Researcher: This site offers exposed β-strands, where leucine and isoleucine side chains lie near lysine, arginine and glutamate. A binder has to cover greasy patches while satisfying backbone groups and charges that water would otherwise solvate. The target is an organic solvent tolerance-like N-terminal domain-containing protein from a Pseudobdellovibrionaceae bacterium, and the binder is a nanobody.

Target sequence: MIKIISAISTLVFATSAFAGNRAIELSVDLSLNGKHIMSPTILMKDGEKTTVTSGHGADRTYMEVIATEKTLNNKKAVHMNFVVGTFTASGRKTVLASSTLITRDNNRGEIQTTEKDGETVVISAKPTMK

Starting nanobody: QVQLVESGGGLVQTGDSLRLSCAASGRTFILLLMGWFRQAPGKERELVAAITRDRRITYYADFAKGRFTISRDNAKNMLYLRMSSLKPEDTAVYYCAAATRDIISDDDEYYDYWGQGTQVTVSS

Backbone model:
């Protein structure tokens, strides 16, 4: 019997009353040690931190994202900072990996971080300026 | 001063595999990030894959995921790109590039050192 693992898709919507502020849509896939964890689509305000959590109880995984518009040589790019981790039994956050990726608008890329203990964190991300 | 020299390009058939090599020389200890870019005629140069000096962090463009593997041998100052399941769309000049910081960026202006490029042509 194949268990269908539903990706928990959370649209986090942040809007600004400030005129001219742009939103960034991130399509993200997160895997840990080869296991798919989440595939959120995040709509966030430029420069704001957004947190997405997957799982229940002691097996929860969180991903924090800060995405910022950059202009590089007349082309739009997005600077993305990711922090991925879990929670202790007491509910405190524990960081598994932190990585930074700068991509041009609409370019999907995959960044893999391998930690000292051999654990791997794979993030596939596509930013879209709105 | 750093020099990068690519090799291993050529003409191959759809479905073939090919391994590109890049020899780095000079002050290679400052190359905290190395990567492969490609440029097809009439297209912008685009990042294919990148790897940090400590090899902890790798990046792949969406078109390369699952088909291409980047690796790096710091003792030999070599960067490699193994390409498998090649398609006509992979036809391009492939460039070795390097930067003195380890934040991965797909923008080619982020990279300070460049090789001359090696042609890969994939026929139907």

Modeller: Every structure and every change in binding here is a computed prediction, not a measurement. Numbering runs sequentially along each chain, without an antibody scheme. Each variant is compared with its parent, the best design up to that point.

Researcher: Does the Asp108Ser variant, in CDR3, weaken or strengthen the binder's association with the target?

Modeller: It is predicted to weaken it. Asp108 forms a salt bridge with target Arg104, whereas serine makes no steady contact. Losing the charge pair probably accounts for the cost, so the parent stays.

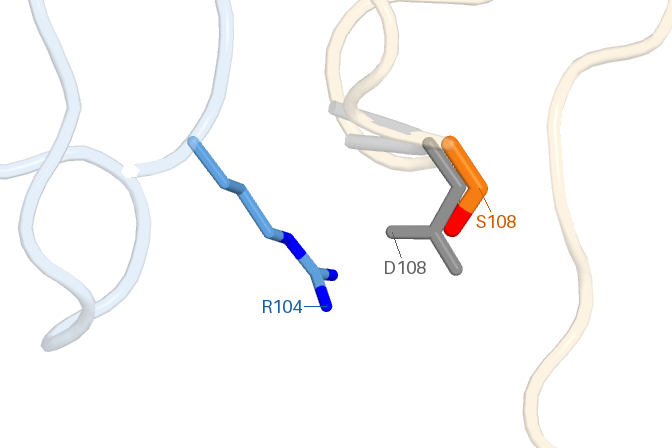
Asp108Ser near target Arg104, with the old side chain gray, the new one orange and target residues blue. Only one of the repeated predictions is pictured each time, with dashes for its possible hydrogen bonds; the discussion ignores those that don't recur across predictions.

Researcher: How does Thr58Ile with Tyr59Arg, both in CDR2, look for binding?

Modeller: Very poor; predicted binding deteriorates sharply, with no reliable placement on the target. In the parent, Thr58 makes a backbone hydrogen bond with target Gln112, and Tyr59 lies against target Leu101 and Gly109. A charge may suit that nonpolar surface badly, but this pair can't separate the two effects.

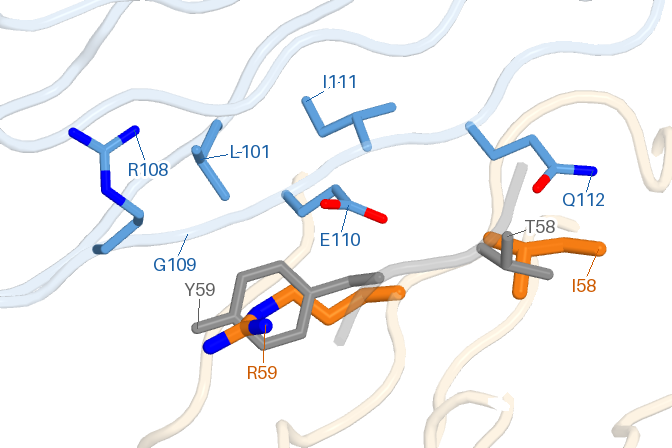
Thr58Ile and Tyr59Arg with target Leu101, Gly109 and Gln112.

Researcher: Is Asp106Ser, in CDR3, harmful or helpful?

Modeller: Very harmful, apparently: the predicted complex becomes uncertain. Asp106 pairs its backbone with target Ile102, rests on target Thr103, and hydrogen-bonds to the target's Arg104 backbone and Asn107. Serine is shorter and neutral, and probably can't sustain that network.

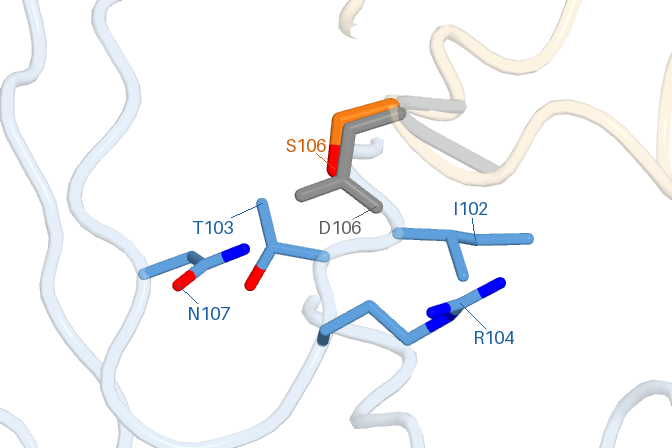
Asp106Ser with target Ile102, Thr103, Arg104 and Asn107.

Researcher: Is Ile104Phe with Asp106Tyr worth pursuing?

Modeller: No, it is predicted to bind far worse, without a dependable binding arrangement. Ile104, also in CDR3, touches target Leu101 and Ile111 and pairs its backbone with target Ile102. A ring could crowd that spot, while tyrosine removes the carboxylate at 106. Either might be enough.

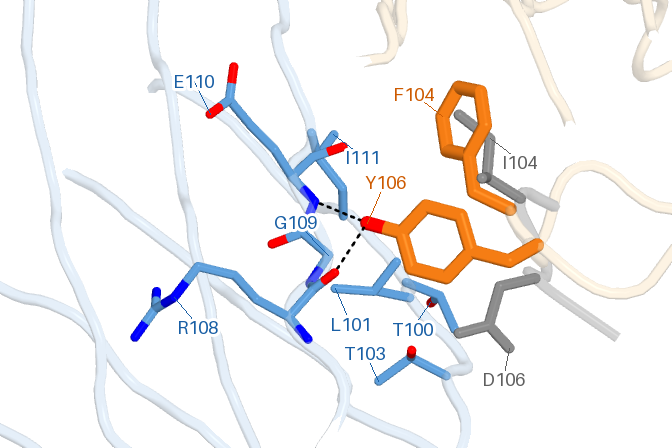
Ile104Phe and Asp106Tyr with target Leu101, Thr103 and Ile111.

Researcher: Does Asp106Asn bring about stronger binding than the parent's?

Modeller: No, modelled binding weakens greatly, and the docking is unresolved. Asparagine nearly matches aspartate in shape, but loses the charge and trades an acceptor oxygen for a donor group. That suggests the target loop around Arg104 and Asn107 needs the carboxylate itself.

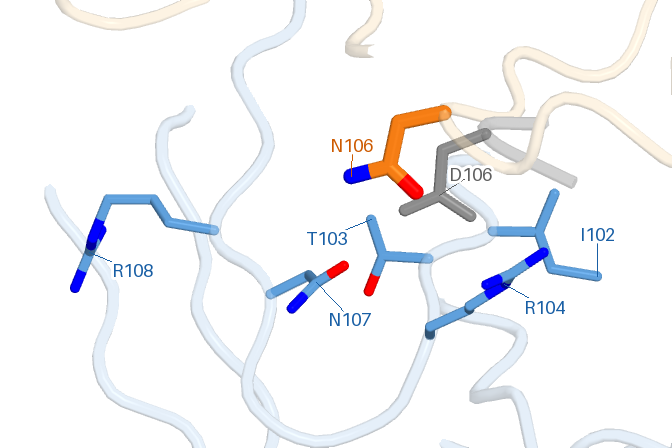
Asp106Asn with target Thr103, Arg104 and Asn107.

Researcher: Does Ile104Gln weaken or strengthen the association?

Modeller: It weakens it greatly in the prediction, leaving no trustworthy pose. The hydrocarbon side chains of target Leu101 and Ile111 suit isoleucine, but would offer an amide no hydrogen bonds to replace those with water.

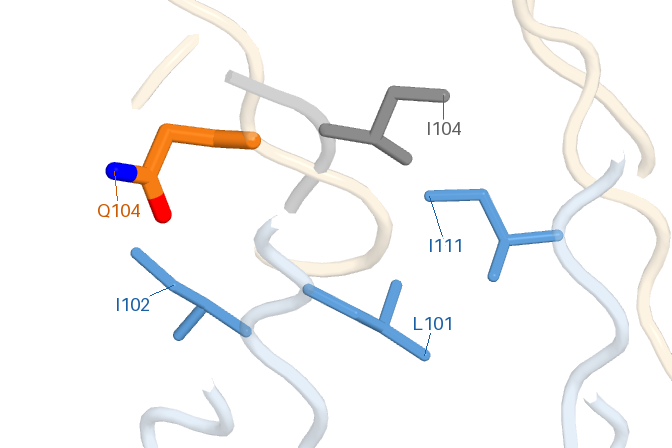
Ile104Gln laid onto the parent's pose, with target Leu101, Ile102 and Ile111.

Researcher: How does Tyr59Asn look?

Modeller: Very poor; expected binding drops steeply, and the binder has no clear placement. Tyrosine spreads a flat ring over target Leu101 and Gly109, where the absence of a side chain allows close approach. Small, polar asparagine probably can't cover that surface.

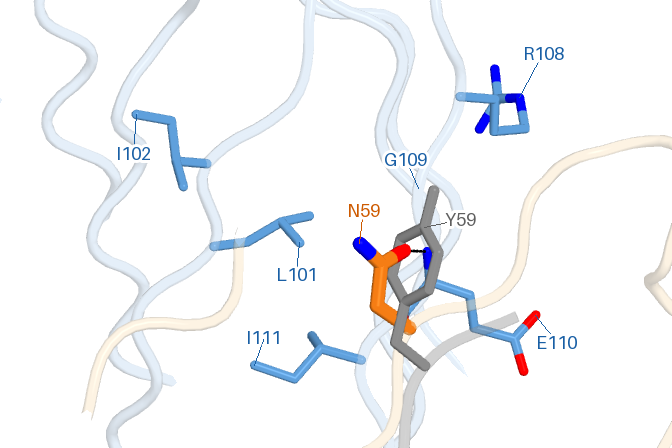
Tyr59Asn with target Leu101, Gly109 and Ile111.

Researcher: Is Ser105Tyr, in CDR3, harmful or helpful?

Modeller: Very helpful, according to the prediction. Serine touches only target Ile102, while tyrosine keeps that contact and reaches target Leu72 and Ala77. The ring seems to cover a hydrophobic patch that serine leaves open. Binder Glu44, in the framework, loses its salt bridge with target Lys75, but the gain apparently outweighs that. This variant becomes the parent.

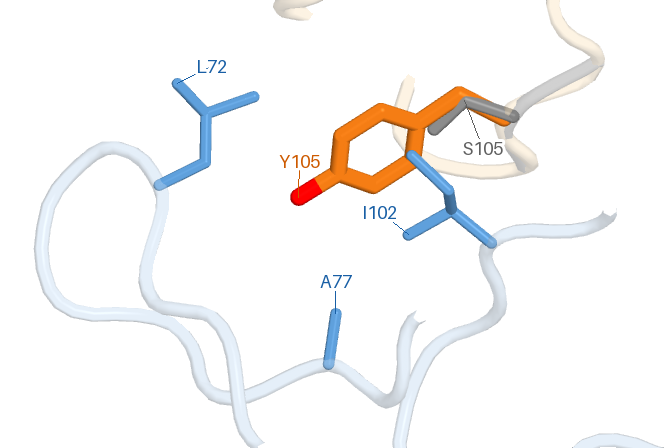
Ser105Tyr with target Leu72, Ala77 and Ile102.

Researcher: Is Thr58Tyr worth pursuing?

Modeller: No, its computed binding is far worse, with no credible pose. Threonine's contact with target Gln112 is through the backbone, which tyrosine could in principle keep. The ring may disturb the strand pairing, but the contacts don't establish a cause.

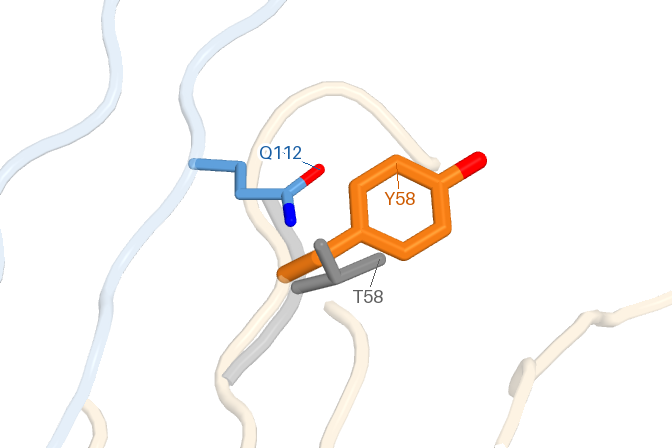
Thr58Tyr beside target Gln112.

Researcher: Does Ile104Trp give stronger binding than the parent's?

Modeller: No, predicted binding is much weaker, and the complex no longer takes a definite form. Tryptophan is hydrophobic, but probably too bulky to sit against target Leu101 and Ile111 while the backbone stays paired with target Ile102.

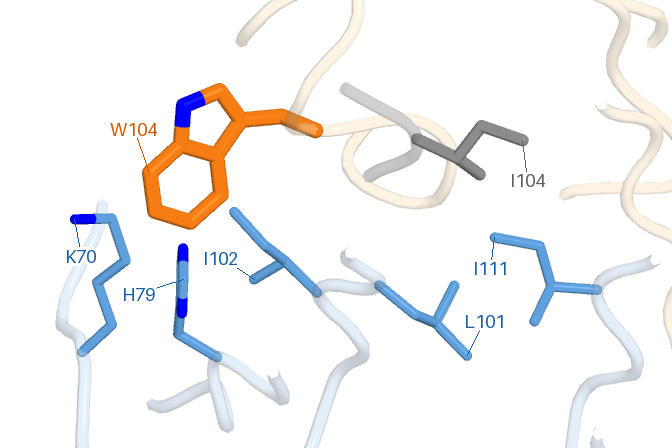
Ile104Trp laid onto the parent's pose, with target Leu101, Ile102 and Ile111.

Researcher: Does Glu109Asp, in CDR3, weaken or strengthen the association?

Modeller: Neither; predicted binding is about the same. Glutamate touches and hydrogen-bonds to target Asn73. Aspartate still touches it, now with a hydrogen bond involving backbone, and adds a salt bridge with target Lys75. An exposed charge pair may gain little in competition with water. The parent keeps Glu109.

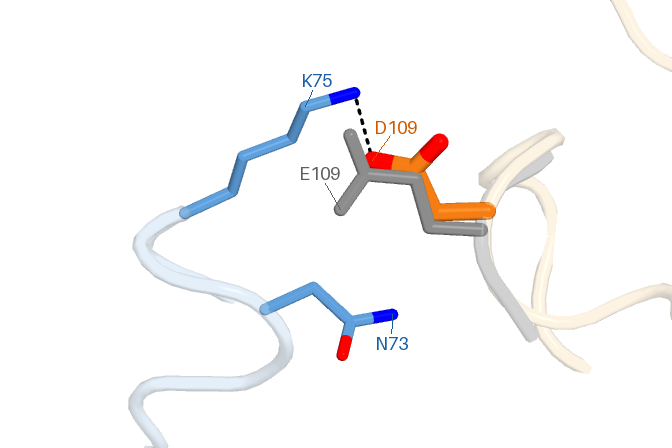
Glu109Asp with target Asn73 and Lys75.

Researcher: How does Asp106Gly look?

Modeller: Very poor; modelled binding falls heavily and the pose is uncertain. Glycine removes the side chain facing the target's Arg104 and Asn107 loop, and may also loosen CDR3. Like serine and asparagine, it lacks the carboxylate.

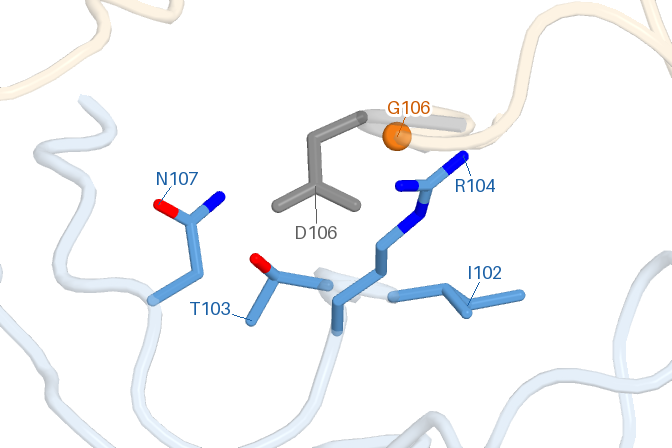
Asp106Gly with target Ile102, Thr103, Arg104 and Asn107.

Researcher: Is Tyr59Met with Asp106Ser harmful or helpful?

Modeller: Very harmful in the prediction, with no well-defined complex. Methionine replaces the ring on target Leu101 and Gly109 with a flexible chain. But Asp106Ser alone is already damaging in the starting design, so this says little about methionine.

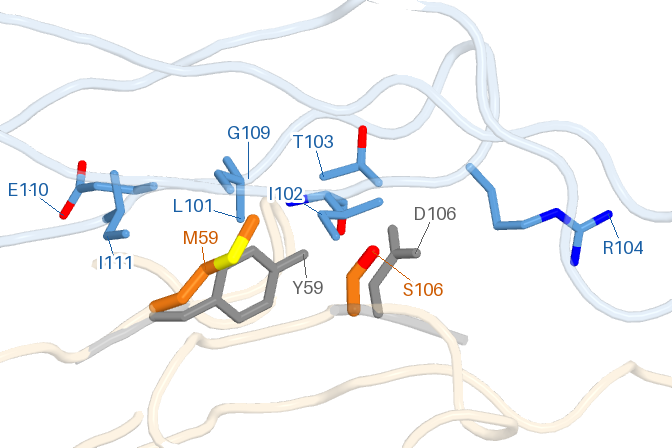
Tyr59Met and Asp106Ser laid onto the parent's pose, with target Leu101, Thr103, Arg104 and Gly109.

Researcher: Is Ile104Val with Glu109Asp worth pursuing?

Modeller: Yes, it is predicted to bind better, and both substitutions enter the parent. Valine keeps the contact with target Leu101 and the backbone bond to target Ile102, but loses touch with target Ile111. Asp109 rests on target Asn73 without the hydrogen bond and forms a salt bridge with target Lys75. Binder Tyr105 also gains contact with target Thr103.

Since Glu109Asp alone makes little difference, valine or the combination seems responsible. A smaller branched side chain may let the loop settle closer, though no variant has valine alone.

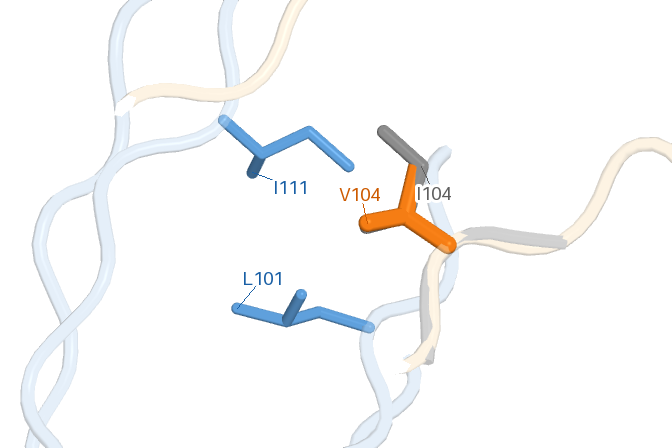
The Ile104Val substitution with target Leu101 and Ile111.

Researcher: Does Ile57Asp, in CDR2, bring about stronger binding than the parent's?

Modeller: No, computed binding weakens greatly. Isoleucine lies against target Ile111. Aspartate stays there and also touches and hydrogen-bonds to target Thr113. Binder Arg56 gains a hydrogen bond to the backbone of target Ser98, and binder Val104 reaches target Ile111. These added contacts don't explain the decline. A plausible cause is the cost of stripping water from a charge beside a hydrophobic side chain.

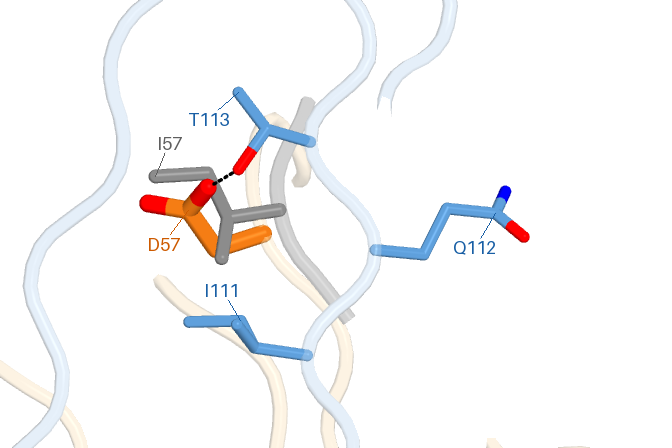
Ile57Asp with target Ile111, Gln112 and Thr113.

Researcher: Does Thr58Asp with Tyr59Arg weaken or strengthen the association?

Modeller: It is expected to weaken it greatly, and no convincing pose emerges. Aspartate generally favors strands less than threonine does, which could upset the pairing with target Gln112, and arginine again displaces the ring from target Leu101 and Gly109. Both variants with Tyr59Arg fare badly, but neither isolates it.

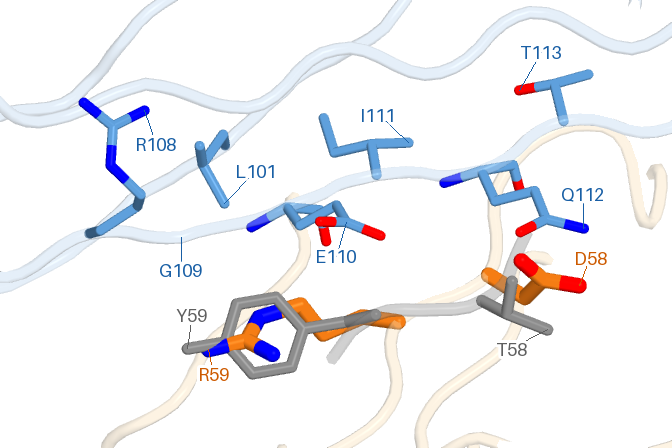
Thr58Asp and Tyr59Arg with target Leu101, Gly109 and Gln112.

Researcher: How does Thr58Arg look?

Modeller: Promising: predicted binding improves, and this becomes the parent. Arginine keeps the backbone bond with target Gln112 and adds no contact of its own. In the binder's framework, Tyr60 gains contact with target Gln112, while Lys65 loses its salt bridge with target Glu110. Those changes don't clearly explain the gain. Given the tyrosine result, a flexible side chain may be easier to accommodate here than a rigid ring.

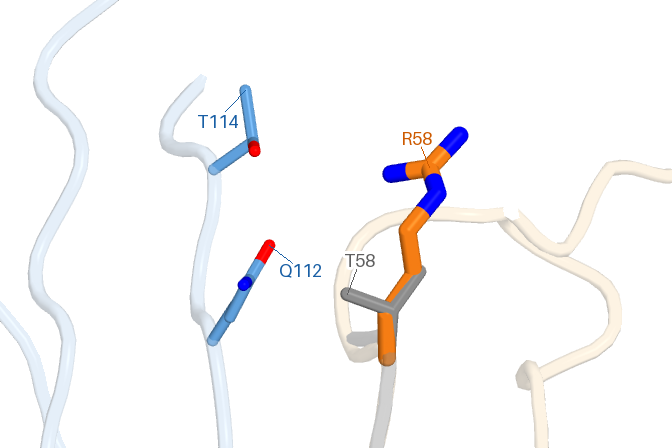
Thr58Arg with target Gln112 and Thr114.

Researcher: Which design is best overall?

Modeller: The one carrying Thr58Arg, Ile104Val, Ser105Tyr and Glu109Asp. It is predicted to bind far better than the starting nanobody, with a confidently modelled interface.

Final nanobody: QVQLVESGGGLVQTGDSLRLSCAASGRTFILLLMGWFRQAPGKERELVAAITRDRRIRYYADFAKGRFTISRDNAKNMLYLRMSSLKPEDTAVYYCAAATRDIVYDDDDYYDYWGQGTQVTVSS

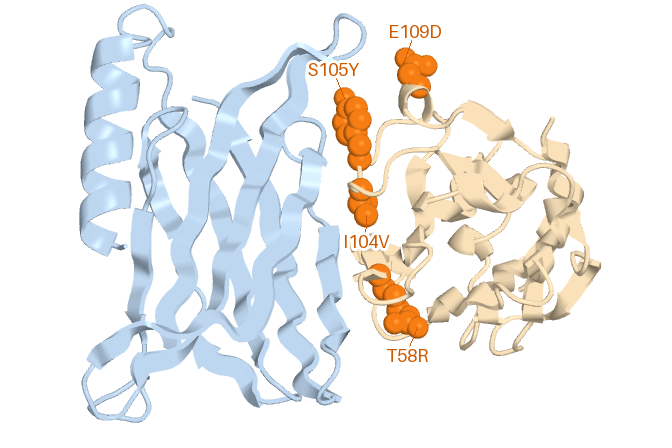
The whole final complex, with the target pale blue, the binder pale orange and side chains that differ from the start as orange spheres.

Researcher: What does this target want from a binder?

Modeller: The predictions favor backbone pairing along two target strands. Binder Arg56, Arg58 and Tyr60 pair with target Thr114, Gln112 and Glu110, while binder Val104 and Asp106 pair with target Ile102.

On that scaffold, they favor a nonpolar side chain at binder position 57, tyrosine at 59, a compact aliphatic one at 104, and tyrosine at 105 to cover target Leu72, Ala77 and Ile102. Aspartate at 106 looks essential among the residues tried, and arginine is preferred at 58. Either acid serves at 109. Aspartate beats serine at 108 in the starting design, although it has no steady contact in the final one.

They disfavor aspartate at 57, tyrosine at 58, a small polar residue at 59, a polar or very bulky one at 104, and any loss of the carboxylate at 106. Extra polar contacts alone don't ensure better predicted binding; each side chain has to suit the surface it covers.